# A minibinder for pyridoxamine 5'-phosphate oxidase

The target was a bacterial pyridoxamine 5'-phosphate oxidase.

Target sequence: MNEVVQFLNESPIVYFSTIGVDGKPKVRPFQFMLAEEGKVFFCTSNQKDVFSEIEKNKNIELCTMNSKNEWIRINGKVVFSNDMKIKEKVLNSSELVKNIYKSADNKIFEVFYIDDAKATIYDFSGNPPRKYTF

Starting binder sequence: SNEDTGNGEPSPKQKRKLIILIKILVEILEEGQEKGEEDAKAIKRARKAARKFAKKHGVSMKRAERFWAYVVMVFYNV

Predicted structure:
């Protein structure tokens, strides 16, 4: 878990895939916001296609690479949070997100974490990939 | 003013400037959406504003362009 959070803090722009409403893969860049209580948090607008895709199928996988030629894959299920304390933390963790959404009670502002998460970190060391669950 | 190379962590003074740049860029993109402007046109106007900001406030062109790209990516995907 610490290594996963460290990876995401260093490389917070991730390529986040969903199953489209048409059953086909979709992917776009997302931003890791913060880790709290053993969960990794993201946000989005409920007006975007990705929100509708996730509502229909919560299964996702993300991937990103760091500057050390390592890459991480995380798969799991999206859970949206209505906890205003967490939503405030996510909003205030990024000046850009705060400028877009303005307040944590903005009706379009959705915060989520990945449940039943399985993370794998790959490198060129020759050792087996490192695996984490959370 | 101190020369910003665009590499590494920005100074506290440069961070304050970049926060202002973020606000300017978000406002341009929001105005474009409110007025029905094509996304490509709003993105182009935002880029020009970032370049103008860099010249005026001593932020490197490289860093201003990276922030423009980051703001656009987050605004339309996040």
């Amino acid at each position: 878990m610490n290594e996963v959070v460290q990876f995401l803090n260093e490389s917070p722009i991730v390529y986040f895939s969903t199953i489209g409403v048409d059953g086909k893969p979709k992917v776009r860049p997302f931003q890791f916001m913060l880790a709290e209580e053993g969960k990794v948090f993201f946000c989005t607008s409920n007006q975007k296609d990705v929100f509708s895709e996730i509502e229909k199928n919560k299964n996702i996988e993300l991937c990103t690479m760091n500057s050390k030629n390592e890459w991480i894959r995380i798969n799991g299920k999206v859970v949206f949070s209505n906890d205003m304390k967490i939503k405030e933390k996510v909003l205030n963790s990024s000046e850009l997100v705060k400028n877009i959404y303005k307040s944590a009670d903005n009706k379009i502002f959705e915060v989520f974490y990945i449940d039943d998460a399985k993370a794998t970190i790959y490198d060129f060391s020759g050792n087996p990939p490192r695996k984490y669950t959370f | 003013s101190n020369e910003d190379t665009g590499n590494g962590e920005p100074s506290p003074k440069q961070k304050r400037k970049l926060i202002i740049l973020i606000k300017i860029l978000v406002e341009i993109l929001e105005e474009g959406q409110e007025k029905g402007e094509e996304d490509a046109k709003a993105i182009k106007r935002a880029r020009k504003a970032a370049r103008k900001f860099a010249k005026k406030h001593g932020v490197s062109m490289k860093r201003a362009e990276r922030f423009w790209a980051y703001v656009v990516m987050v605004f339309y995907n996040v």

All structures and binding effects described here were computed, and none was measured.

## The binder's third helix and C-terminus

The first variant put tryptophan in place of the binder's Phe75, which lay against target Ile100 and hydrogen-bonded through its backbone to target Lys48. Predicted binding rose. Trp75 kept these contacts, although binder Tyr76 lost its backbone bond to Lys48. The larger ring may have covered the nonpolar Ile100 more fully. This variant became the template, the best design so far, on which further replacements were made until one improved on it.

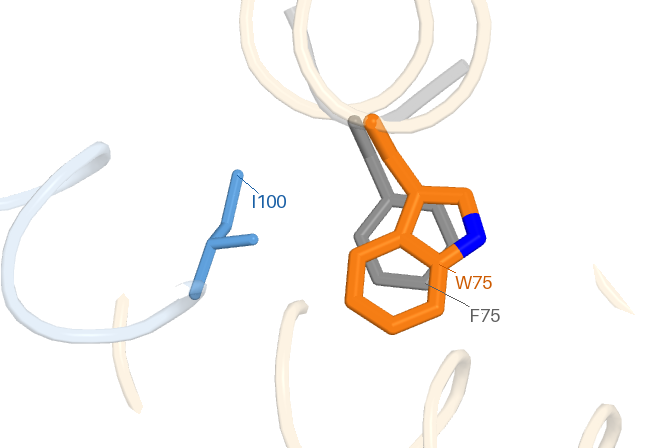
Tryptophan (orange) in place of binder Phe75 (gray), with target Ile100 (blue). Dashes in these pictures mark polar contacts in a single prediction; the text follows the consensus of the predictions, so the two can differ.

Next came phenylalanine in place of Val71, which touched target Leu96, and isoleucine in place of Asn77, which touched target Arg28 and Pro29. The prediction was far worse. Phe71 still met Leu96, while Ile77 exchanged Arg28 for target Phe30. Among other shifts, binder Val78 lost Phe30, suggesting that the added bulk disturbed the seating of the C-terminus.

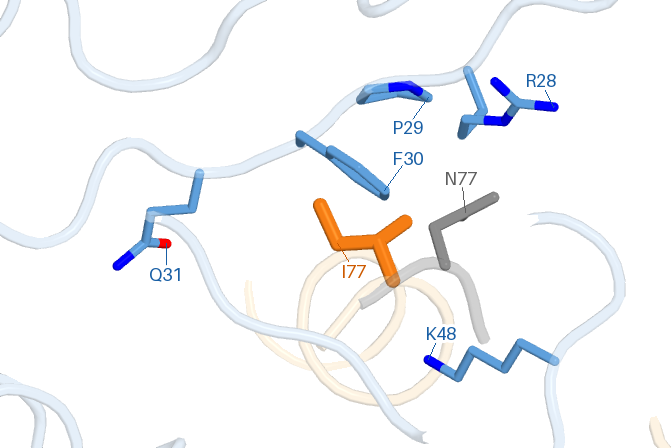
Isoleucine in place of Asn77, with target Arg28, Pro29 and Phe30.

Aspartate in place of Met73 was combined with asparagine in place of Val78. The methionine had rested on target Ile13 and Pro29. The terminal valine had fitted against target Phe30 and Cys43, its backbone hydrogen-bonding to target Thr44, Ser45 and Tyr101. The modelled interface became far weaker. Asp73 lost Ile13, while Asn78 gained hydrogen bonds to the backbone of target Gln31 and Cys43. These probably could not repay the cost of taking polar groups out of water.

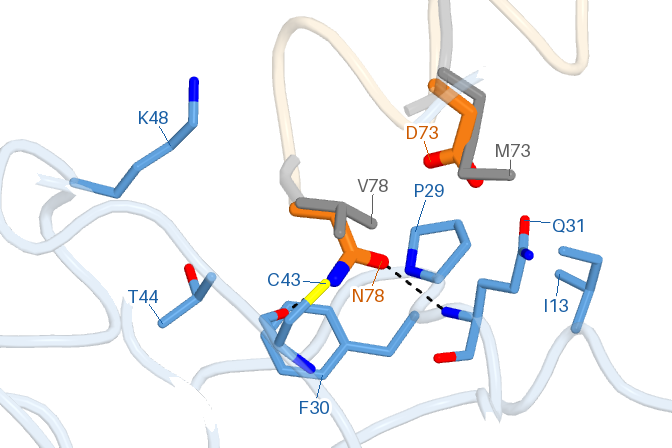
Asparagine in place of Val78 and aspartate in place of Met73, with target Ile13, Pro29, Phe30 and Cys43.

Another variant had isoleucine in place of Val71, on target Leu96, and leucine in place of Val78, on target Phe30 and Cys43. Its predicted hold was about as strong as the template's. Ile71 kept Leu96, and Leu78 kept only target Phe30 and Tyr101. Aliphatic side chains seemed tolerated, though the contacts did not explain why the losses cost so little. Neither replacement was retained.

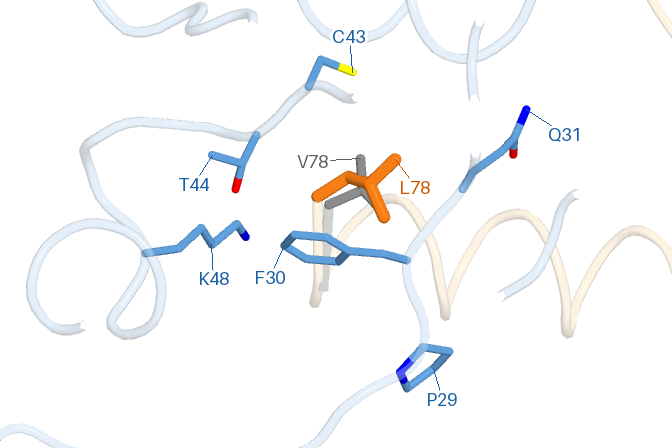
Leucine in place of Val78, with target Phe30, Cys43 and Thr44.

Tyrosine in place of Val26, a first-helix residue touching target Asn99 and Ile100, accompanied glutamine in place of Val78, beside target Phe30 and Cys43. This form was predicted to perform far worse than the template. No reliable binding arrangement emerged, so new contacts could not be assigned. Crowding at position 26 and polarity at position 78 were both plausible causes.

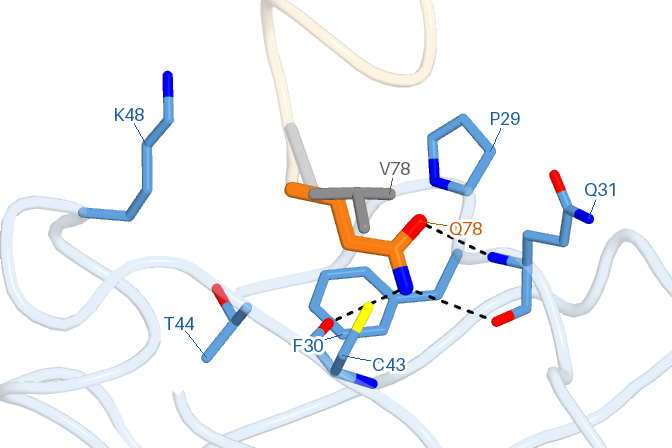
Glutamine in place of Val78, with target Phe30, Gln31 and Cys43.

Histidine was then tried alone in place of Met73, the partner of target Ile13 and Pro29. Computed binding dropped steeply. His73 touched Pro29 and hydrogen-bonded to its backbone but lost Ile13. Binder Asn77 also lost target Arg28, and binder Val78 lost target Cys43 and Tyr101. A rigid, polar ring apparently suited this nonpolar patch poorly and unsettled the end of the chain.

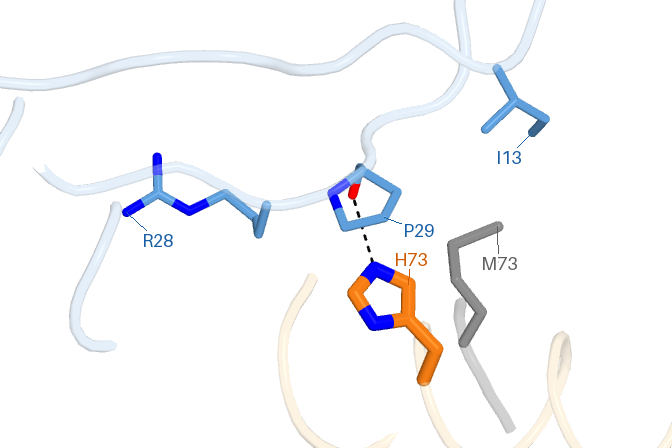
Histidine in place of Met73, with target Ile13, Arg28 and Pro29.

Phenylalanine in place of Val26, next to target Asn99 and Ile100, was paired with proline in place of Val78, whose backbone bonded to target Thr44, Ser45 and Tyr101. The computed verdict was far worse, and the binder could not be placed with confidence. Proline lacks a backbone amide hydrogen and may have disrupted that bonding, but an aromatic ring at position 26 was again a possible cause.

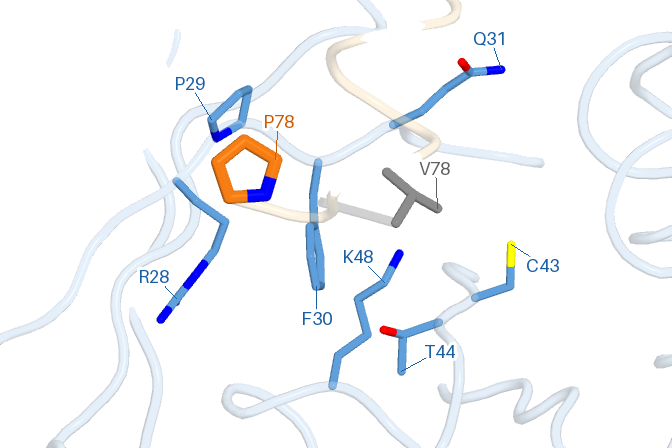
Proline in place of Val78, overlaid on the template's pose, with target Phe30, Cys43 and Thr44.

## The binder's first helix and position 73

One variant placed leucine at two sites: in place of Ile22, which touched target Leu96 and Asn99, and in place of Met73, which touched target Ile13 and Pro29. The predicted interface became stronger. Both leucines kept those partners and Leu22 also reached target Glu95, while binder Val26 lost target Ile100. A better nonpolar fit was the likely reason, though neither leucine could be credited alone. Both entered the template.

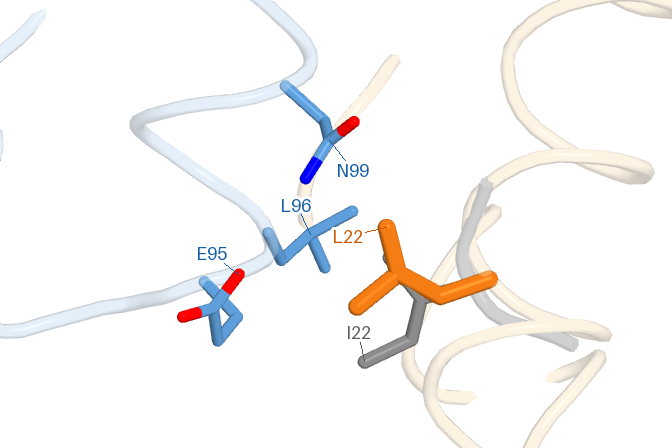
Leucine in place of Ile22, with target Glu95, Leu96 and Asn99.

Isoleucine then returned in place of Leu22, which spanned target Glu95, Leu96 and Asn99, along with asparagine in place of His57, a second-helix residue without a steady target partner. Binding was expected to be about as strong as the template's. Ile22 lost Glu95 and Asn57 gained no contact, suggesting that the reach to Glu95 mattered little. The template stayed unchanged.

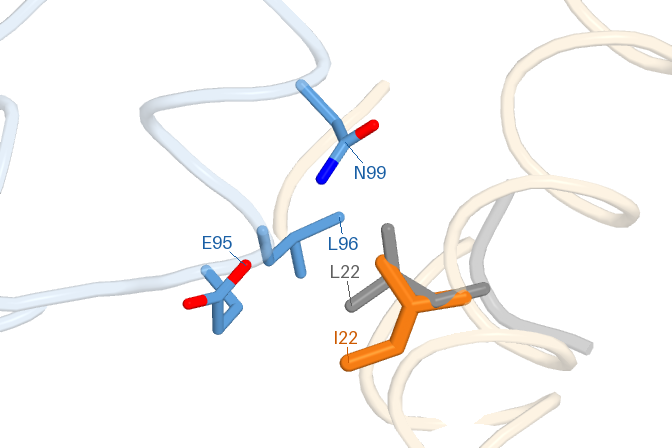
Isoleucine in place of Leu22, with target Glu95, Leu96 and Asn99.

Isoleucine in place of Leu22 was also tested alone against the same target residues. In the model this form performed on a par with the template, and it was not kept. Only the contact with target Glu95 disappeared, so either isomer seemed adequate to cover target Leu96 and Asn99.

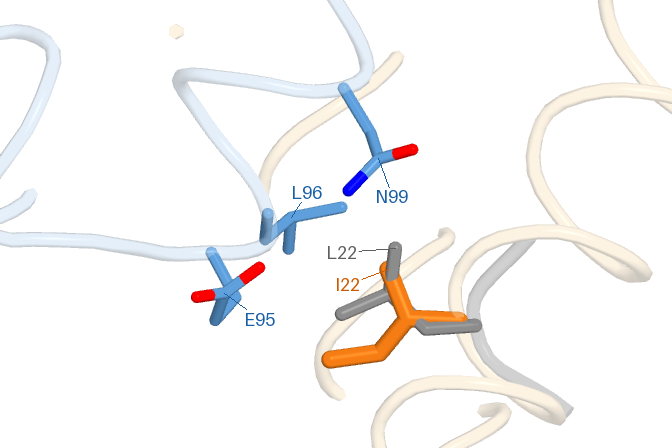
Target Glu95, Leu96 and Asn99 beside isoleucine in place of binder Leu22.

Glutamate in place of Pro12, which had no lasting target contact, was tried with methionine in place of Leu73, on target Ile13 and Pro29. Predicted binding held steady, and the template stood. Glu12 found no partner and Met73 covered the same patch, though binder Val78 lost its bond to target Thr44. Each leucine had now been reverted without clear cost, so their joint gain could not be assigned to either.

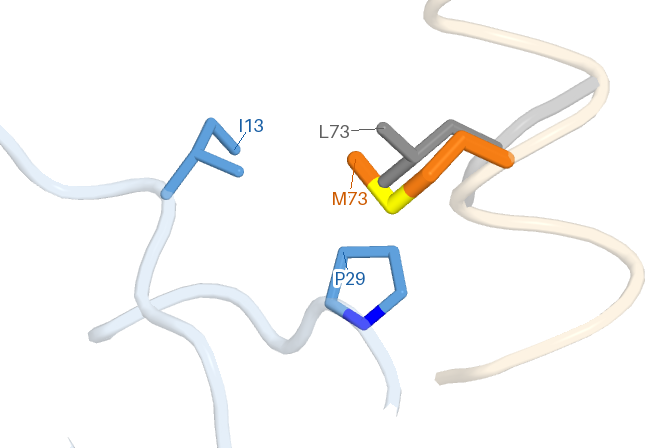
Methionine in place of Leu73, with target Ile13 and Pro29.

Aspartate in place of Glu30, which formed a salt bridge with target Lys102, came with alanine in place of Ser60, a loop residue with no stable target contact. The prediction was better. Neither new residue engaged the target steadily, the salt bridge was gone, and binder Trp75 lost its backbone bond to target Lys48. The contacts did not explain the gain. Both replacements were carried forward.

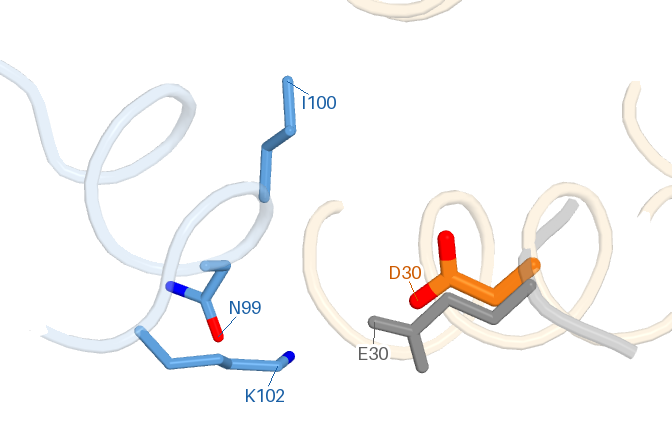
Aspartate in place of Glu30, with target Asn99, Ile100 and Lys102.

On this template, isoleucine in place of Leu22, against target Glu95, Leu96 and Asn99, was again paired with asparagine in place of the noncontacting His57. The modelled interface became neither stronger nor weaker. Ile22 kept all those partners this time, Asn57 had none, and binder Lys23 lost Asn99. The isomers again appeared interchangeable, and the pair was set aside.

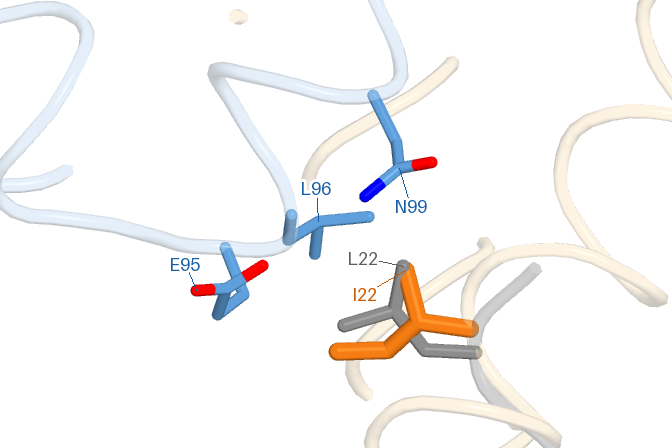
Isoleucine in place of Leu22, beside target Glu95, Leu96 and Asn99.

## The centre and rim of the interface

Phenylalanine in place of Tyr70 was combined with histidine in place of Val78, the neighbour of target Phe30 and Cys43. The tyrosine had touched target Ile13, Gln31 and Leu96 and hydrogen-bonded to Gln31. This form was predicted to perform far worse than the template. Phe70 lost that bond and Ile13, while His78 bonded to the Gln31 backbone but lost target Thr44. The missing hydroxyl, the polar terminal ring or both could have been responsible.

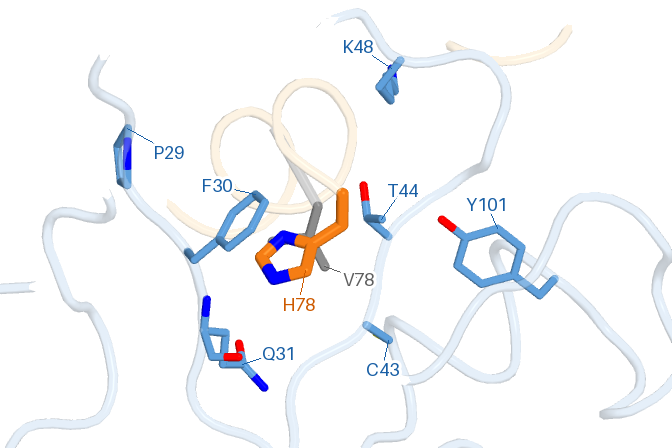
Histidine in place of Val78, with target Phe30, Gln31, Cys43 and Tyr101.

Lysine in place of Ile19, which leaned on target Glu95, was tried with methionine in place of Leu73, on target Ile13 and Pro29. Modelled binding dropped. Met73 kept its partners, but Lys19 made no steady contact despite the negative charge of Glu95. Binder Lys23 lost target Asn99, and binder Trp75 regained target Lys48. Since methionine had been tolerated earlier, the lysine was the likelier cause, though it was not tested alone.

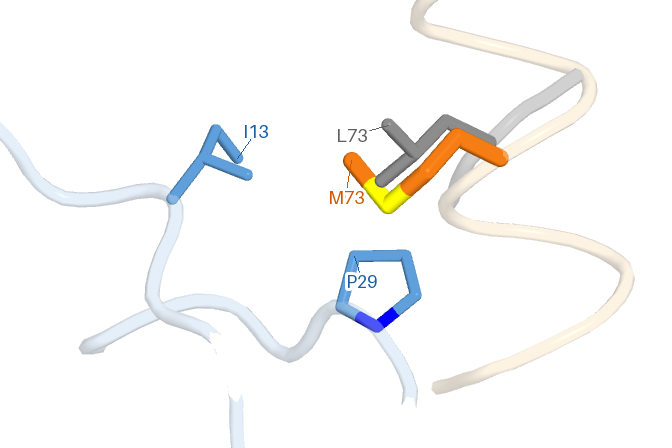
Methionine in place of Leu73, beside target Ile13 and Pro29.

Glutamate was put in place of Gln33, a first-helix residue with no persistent target contact. The computed result was worse. Glu33 had no partner either, and binder Trp75 recovered its bond to target Lys48, so the contacts offered no explanation. Added negative charge on an already acidic stretch of helix may have been unfavorable.

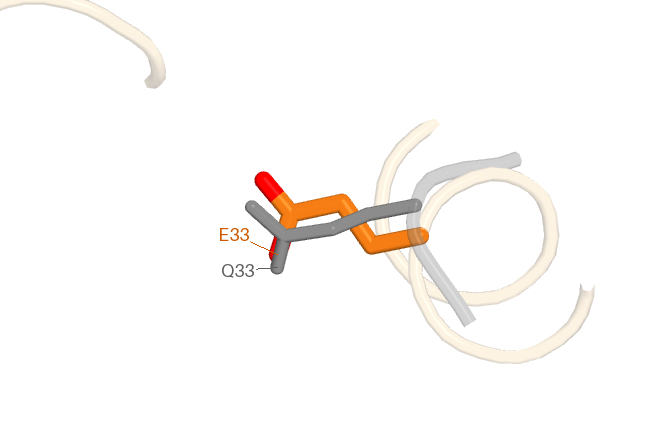
Glutamate in place of Gln33 on the binder.

Alanine in place of Leu22, which covered target Glu95, Leu96 and Asn99, accompanied glycine in place of Leu73, which covered target Ile13 and Pro29. The predicted interface became far weaker. Ala22 only grazed Leu96 and Asn99, and Gly73 held no contact, although binder Trp75 again bonded to target Lys48. Lost nonpolar packing was the probable cause, and glycine may also have loosened the helix.

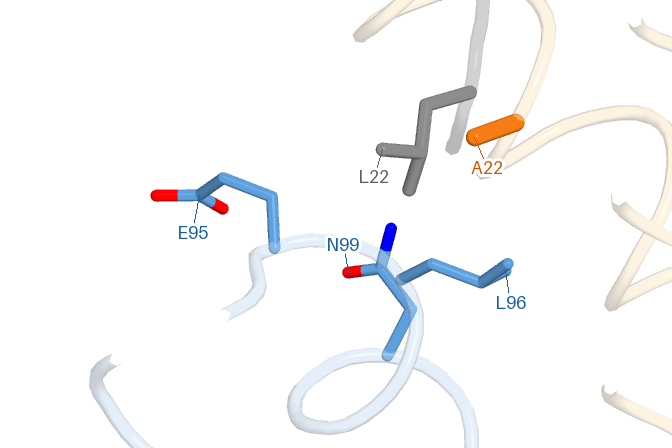
Alanine in place of Leu22, with target Glu95, Leu96 and Asn99.

Histidine in place of Lys23, which touched target Asn99, was joined by glutamine in place of Val78, on target Phe30 and Cys43. The expected binding was weaker than the template's. His23 hydrogen-bonded to Asn99, Gln78 to the backbone of target Gln31 and Cys43, and binder Trp75 to target Lys48, but the bond to target Thr44 was lost. Burying a polar side chain may again have outweighed the new bonds. Gln78 did allow a defined pose here, hinting that Tyr26 had contributed to the earlier loss of one, though the templates differed.

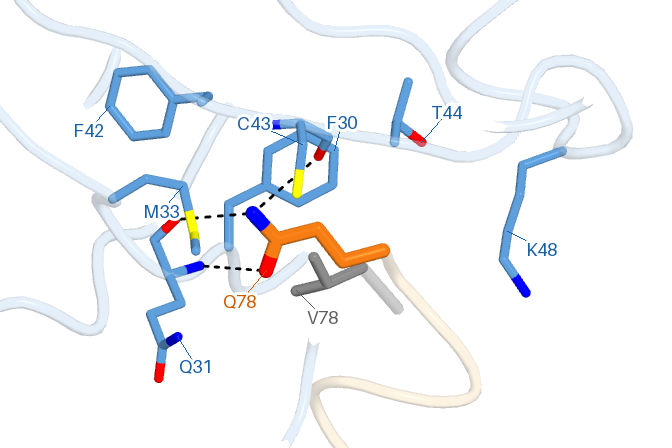
Glutamine in place of Val78, with target Phe30, Gln31, Cys43 and Thr44.

## The interface as a whole

The best design carried Leu22, Asp30, Ala60, Leu73 and Trp75, and was predicted to bind far better than the starting binder, with a confidently modelled interface.

Final binder sequence: SNEDTGNGEPSPKQKRKLIILLKILVEILDEGQEKGEEDAKAIKRARKAARKFAKKHGVAMKRAERFWAYVVLVWYNV

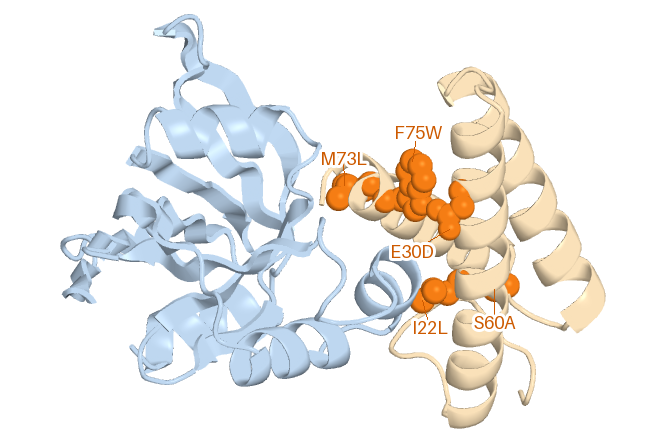
The final complex, with the target pale blue, the binder pale orange and side chains that differ from the start as orange spheres.

The predictions favored a largely nonpolar face built from the binder's first and third helices. Ile19, Leu22, Lys23 and Val26 lined the target stretch from Glu95 to Ile100, with leucine or isoleucine serving at position 22. Tyr70, Val71 and Val74 gathered around target Leu96, the tyrosine also bonding to target Gln31. Tryptophan was preferred to phenylalanine at position 75, over target Ile100, and leucine or methionine suited position 73, over target Ile13 and Pro29. At position 78, valine fitted target Phe30 and Cys43 while its backbone bonded to target Thr44, Ser45 and Tyr101, and leucine also appeared tolerable.

The predictions disfavored histidine at binder position 73 and glutamate at 33, each tested alone. On the less direct evidence of paired replacements, they also disfavored polar residues or proline at 78, aspartate or glycine at 73, aromatic rings at 26, alanine at 22, lysine at 19, and phenylalanine at 71 together with isoleucine at 77. New side-chain hydrogen bonds did not rescue variants that gave up well-fitted nonpolar residues, and the salt bridge to target Lys102 appeared dispensable.